Antibody replacements at the surface of a bacterial STAS domain

An aspartate on an acidic helix lies at the center of this site, where both chains of an antibody Fv meet the target, a bacterial STAS domain-containing protein. All structures and outcomes described here are computational predictions, not experimental measurements.

Target sequence: MSNFTINTEKSADIFIVRSNGYLDENGGAAVFSAVNKELPAGCNKVILNLKESPVINSQGIAQIIELSEIIVDEKGGELAFVGLSDLTYGVFKMVGLLQMGNPFESETEAIEAMRQ

Starting design: VH: EVQLLESGGGLVQPGGSLRLSCAASGFTVNDYRMSWVRQAPGKGLEWVSSIAWGIDLKYYADSVKGRFTISRDNSKNTLYLQMNSLRAEDTAVYYCARLNRGRPGSPMYFDVWGQGTTVTVSS VL: QAVLTQPASLSASPGASASLTCTLRSGINVGSYVIYWYQQKPGSPPQYLLRYHSDSKKQQGSGVPSRFSGSKDASANAGILLISGLQSEDEADYYCMIIHNRAAVFGGGTKLTVL

Binder residues are marked VH or VL and numbered sequentially along each chain, not by an antibody scheme. The aspartate is target D73, flanked by E66, E69 and E74, with a less polar patch around target V95 and M100 nearby. Each trial is made from, and compared with, the best design so far.

What does VL S32->D/N101->Y do? It is expected to hurt. VL D32, like the serine, only grazes target E74 and K75, while VL Y101 gains a backbone hydrogen bond to E74. An added negative charge beside that glutamate may be the cost, but the two replacements are not separated.

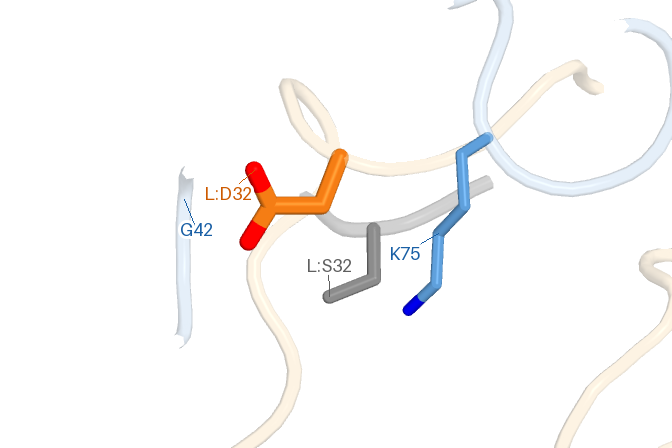
VL S32->D near target G42 and K75, with the old side chain gray, the new one orange and target residues blue. Throughout, dashed lines are the polar contacts of just the one model drawn; the text counts only contacts that most of the models share.

How does VH I55->V/VL V34->I fare? It scores far below the start. VL 34 exchanges its backbone hydrogen bond with target E74 for packing against D73 and G76, and the binder shifts. VH 55 moves from near target I61, I65 and V95 toward Q59, A62 and Q63. New bonds to target E66 apparently do not make up for the lost ones, including that from VH G105 to target Q99.

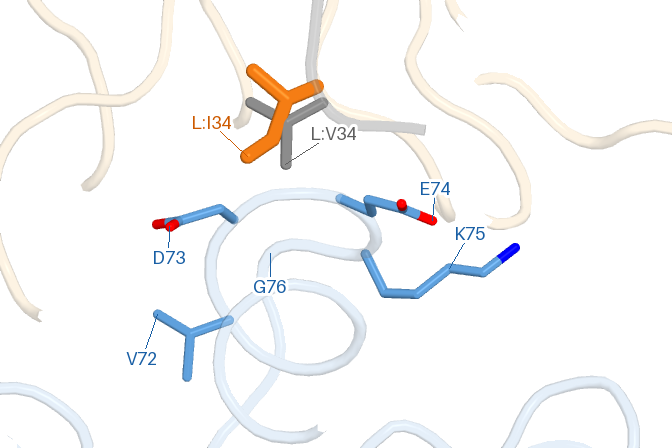
VL V34->I beside target V72 through G76.

And VH R101->V/VL R102->N? The predicted effect is strongly negative. VH R101 starts with a salt bridge to target D73 and lies against Q99 and M100, while VL R102 pairs with target E66 and touches F32 and I70. The variant cannot be placed reliably, so its contacts are unknown. Removing both positive charges plausibly suits this acidic surface poorly.

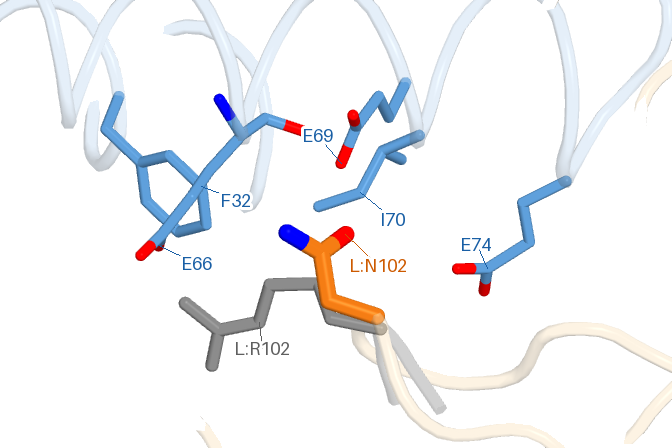
VL R102->N with target F32, E66, E69, I70 and E74.

What follows from VH R101->S/P104->S? The calculation disfavors it. VH S101 forms a hydrogen bond with target E69 but lacks the arginine's reach to D73, Q99 and M100. VH S104 only brushes target Q99, and VH G105 loses its bond there. Although VL R51 takes up a salt bridge to target D73, CDR-H3 seems to lose too much contact around Q99.

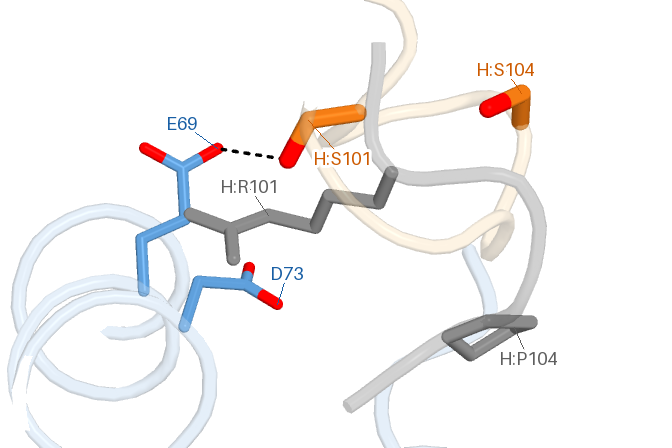
VH R101->S/P104->S near target E69 and D73, with the old binder laid onto the new pose.

Where does VH P107->Y/VL V34->M rank? It scores far below the start. VH P107 originally rests on target V72, and the VL V34 backbone bonds to target E74. Larger side chains may crowd this close approach, but there is no trustworthy model of the complex to confirm it.

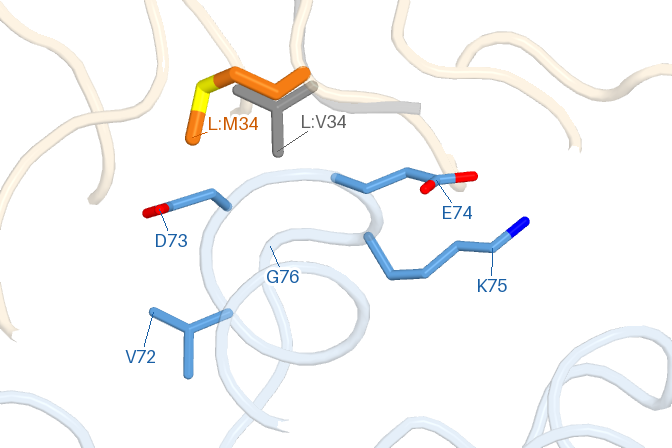
VL V34->M beside target V72 through G76.

What about VH I55->W/P107->Y? The pair is predicted to be very damaging. The tryptophan lies against target S58, I61, I65 and V95, where isoleucine has little contact, and the tyrosine covers target V72 and G76. VL Y33 loses its hydrogen bond to target E74, though VL R102 gains one. These contacts do not explain so large a drop.

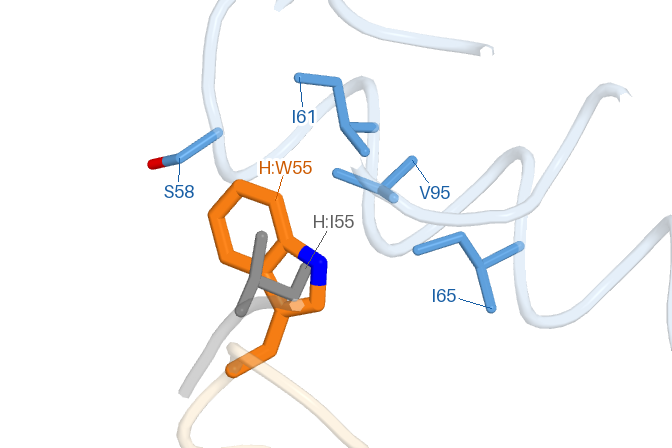
VH I55->W among target S58, I61, I65 and V95.

What is the effect of VH R101->Y/VL N101->Y? It is expected to hurt greatly. Tyrosine cannot reproduce the salt bridge from VH R101 to target D73, and at VL 101 it adds bulk near target E74. The variant's placement is too uncertain to say whether either matters.

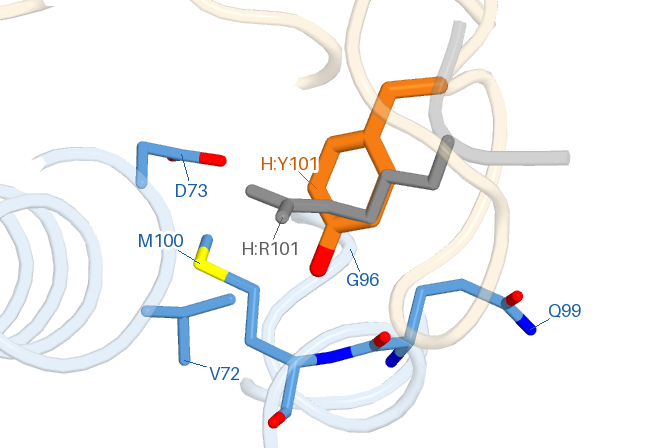
VH R101->Y laid onto the earlier design's pose, near target D73, Q99 and M100.

How does VH W53->Q/R101->F compare? It is predicted to be advantageous and becomes the best design so far. The tryptophan lies against target V95 and G96, whereas glutamine keeps V95 and adds a hydrogen bond to the M94 backbone. VH F101 gives up the salt bridge to target D73 but, unlike serine, retains Q99 and M100. The new bond and preserved packing may together outweigh the lost charge.

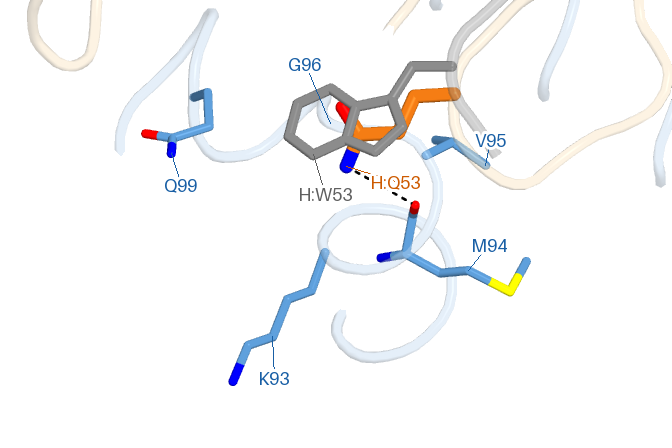
VH W53->Q beside target K93 through G96 and Q99.

What happens with VH F101->R/G102->D? The predicted effect is positive, and both replacements are carried forward. Arginine restores the salt bridge to target D73 while still lying along Q99 and M100, though VH P107 slips off target V72. A long, charged side chain plausibly suits this mixed site. VH 102 has no lasting target contact before or after, but an indirect contribution remains possible.

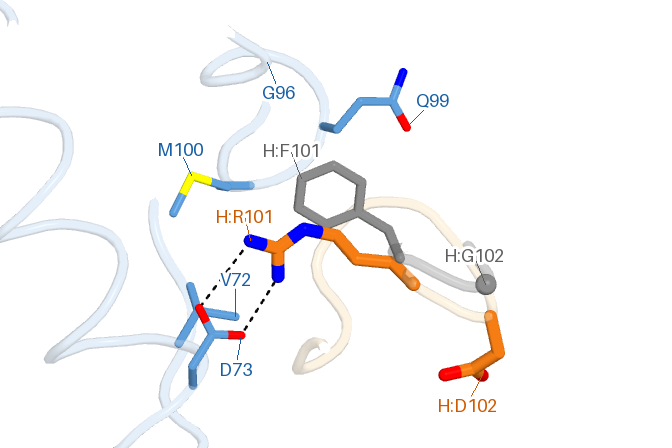
VH F101->R/G102->D near target D73, Q99 and M100.

What comes of VH Y59->V/P104->S? The pair is predicted to be tolerated, without a gain, and is not kept. Valine loses the tyrosine's packing against target E66, and VH 104 stays at the fringe near target Q99. VL Y33 gains a hydrogen bond to target K75, which may compensate.

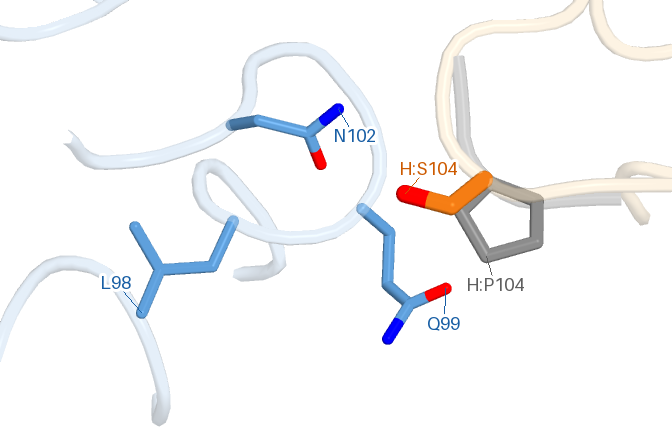
VH P104->S near target L98, Q99 and N102.

And VH S106->G/M108->N? It scores about level with the best design so far, which stays unchanged. VH 106 only skims target V72 and D73 either way. VH N108 loses the methionine's packing against target D73 but keeps the backbone hydrogen bond, suggesting that the main chain does the work here.

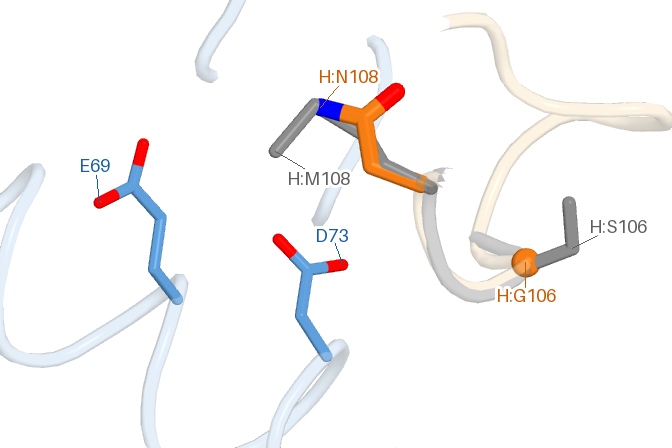
VH S106->G/M108->N near target E69 and D73.

What does VH M108->A/VL I99->G bring? It is favored by the calculation and becomes the best design so far. Alanine keeps the backbone bond to target D73 without the packing, glycine gives up packing against D73 and E74, and VL Y33 loses its hydrogen bond to E74. Lost contacts do not explain a gain, though less hydrophobic bulk might leave these carboxylates less crowded or better hydrated.

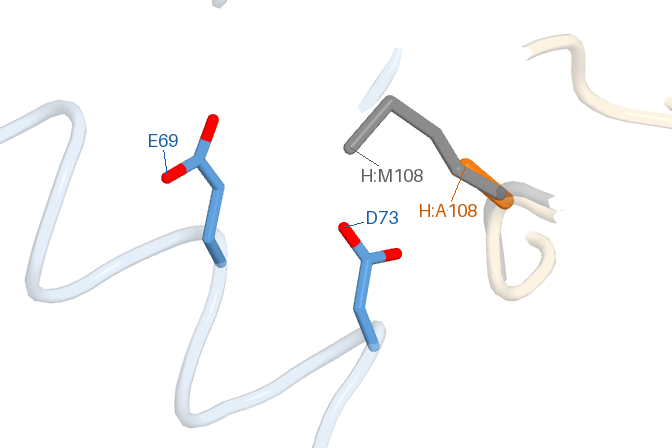
VH M108->A near target E69 and D73.

How does VL S32->D/H53->N turn out? The predicted effect is neutral, and neither is kept. VL N53 preserves the histidine's hydrogen bond to the target K75 backbone but not its packing against G76, so the bond may matter more. VL D32 again sits at the edge, and the result suggests it is not harmful in every setting.

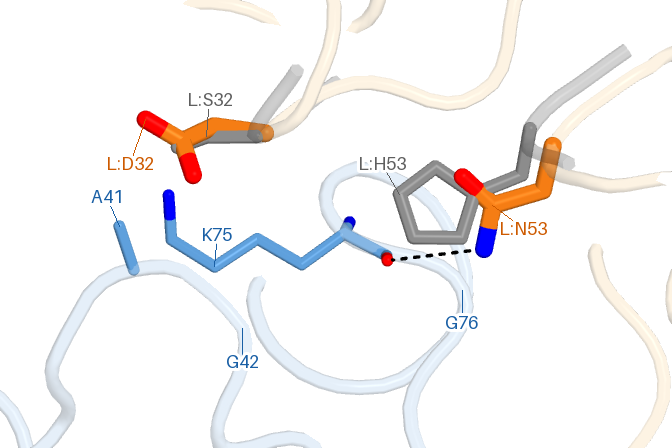
VL S32->D/H53->N near target A41, G42, K75 and G76.

What about VH S106->Y/VL R102->S? It is predicted to be tolerated but is not adopted. Serine loses the arginine's salt bridge to target E66 and its packing against F32. The tyrosine hardly reaches the target, while VH P104 settles back onto target Q99. Either the VL arginine is dispensable here or its loss is offset.

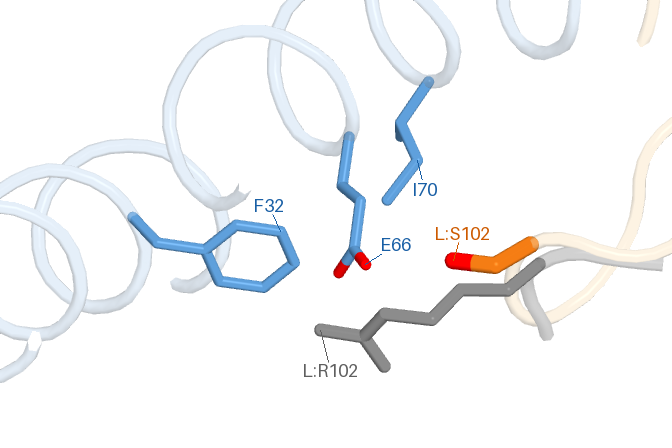
VL R102->S with target F32, E66 and I70.

Where does VH K58->L/A108->N land? It scores about the same, so the best design so far stands. Neither residue at VH 58 stays in touch with the target, and asparagine keeps alanine's backbone bond to target D73, again fitting a main-chain role. VL Y33 trades packing against target E74 for a hydrogen bond to K75.

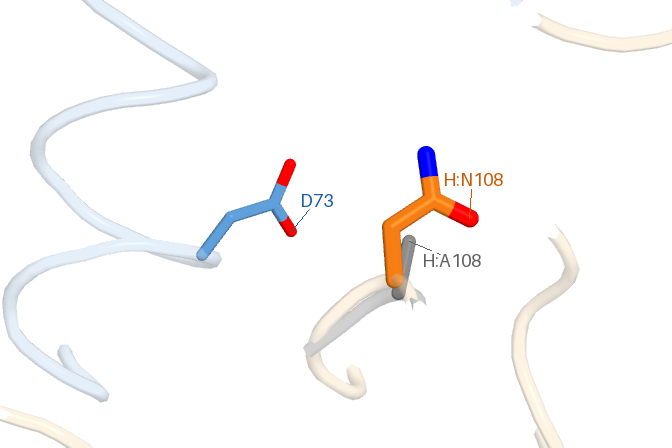
VH A108->N beside target D73.

What does VH Q53->W/L57->M do? It is expected to hurt and is set aside. Tryptophan spreads over target V95, G96 and Q99 but loses the hydrogen bond to the M94 backbone. Methionine keeps the leucine's contact with target A62 but not I65. Either loss could contribute.

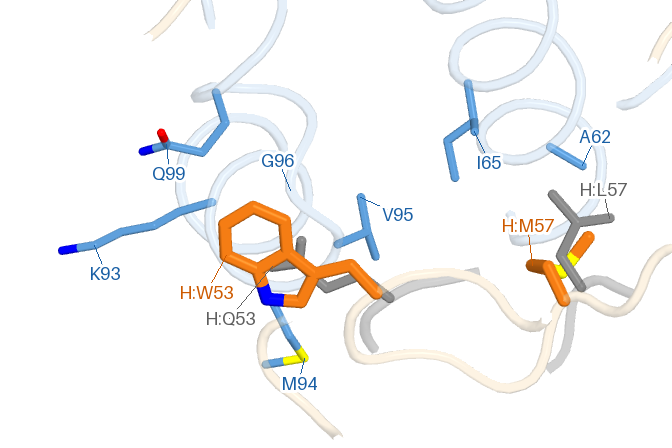
VH Q53->W/L57->M with target A62, I65, M94, V95, G96 and Q99.

How does VH L57->M/VL Y36->H fare? The calculation finds little difference, and the pair is not kept. Here methionine touches both target A62 and I65, as leucine does, while histidine loses the tyrosine's hydrogen bond to the target D73 backbone. This tolerance points toward VH 53 as the cause of the previous drop, without proving it.

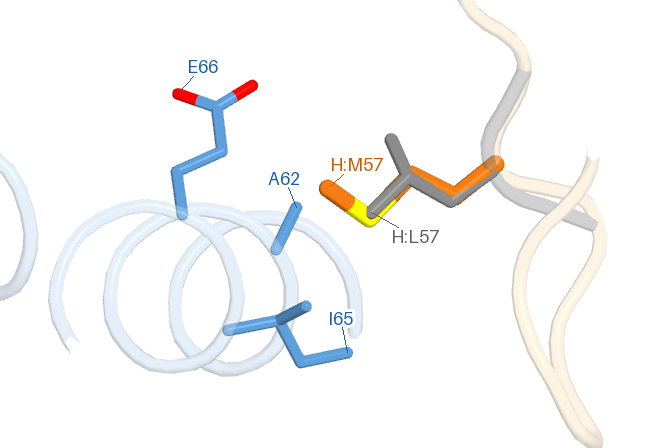
VH L57->M with target A62, I65 and E66.

The best design overall carries VH W53->Q/G102->D/M108->A and VL I99->G. It scores far above the start, and its interface is modelled with confidence.

Final design: VH: EVQLLESGGGLVQPGGSLRLSCAASGFTVNDYRMSWVRQAPGKGLEWVSSIAQGIDLKYYADSVKGRFTISRDNSKNTLYLQMNSLRAEDTAVYYCARLNRDRPGSPAYFDVWGQGTTVTVSS VL: QAVLTQPASLSASPGASASLTCTLRSGINVGSYVIYWYQQKPGSPPQYLLRYHSDSKKQQGSGVPSRFSGSKDASANAGILLISGLQSEDEADYYCMIGHNRAAVFGGGTKLTVL

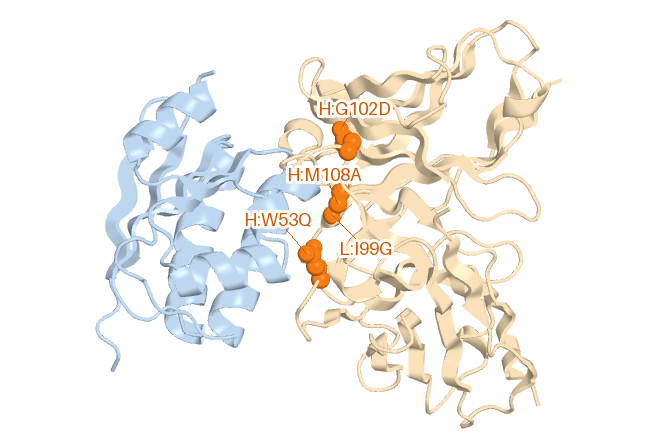
The whole final complex, with the target pale blue, the binder pale orange and side chains that differ from the start as orange spheres.

What does this target want from a binder? The predictions favor arginine at VH 101, pairing with target D73 while lying along Q99 and M100. Phenylalanine preserves that packing and also appears in a favored variant. In the best model, VH R33, VL K57 and VL R102 meet target E69, E78 and E66 respectively, although the last of these bridges can be lost in one tolerated pair.

Hydrogen bonds involving backbone carry much of the rest, linking VH G105 to target Q99, VH 108 to D73, VL V34 to E74 and VL 53 to K75. The calculation favors designs with glutamine at VH 53 reaching the target M94 backbone, aliphatic side chains at VH 55 and 57 against target I61, A62, I65 and V95, and small residues at VH 108 and VL 99.

It disfavors the variants with larger side chains at VL 34, tyrosine at VH 107 or VL 101, or valine, serine or tyrosine at VH 101. Because every replacement is tested alongside another, these are cautions about combinations more than firm rules for single positions.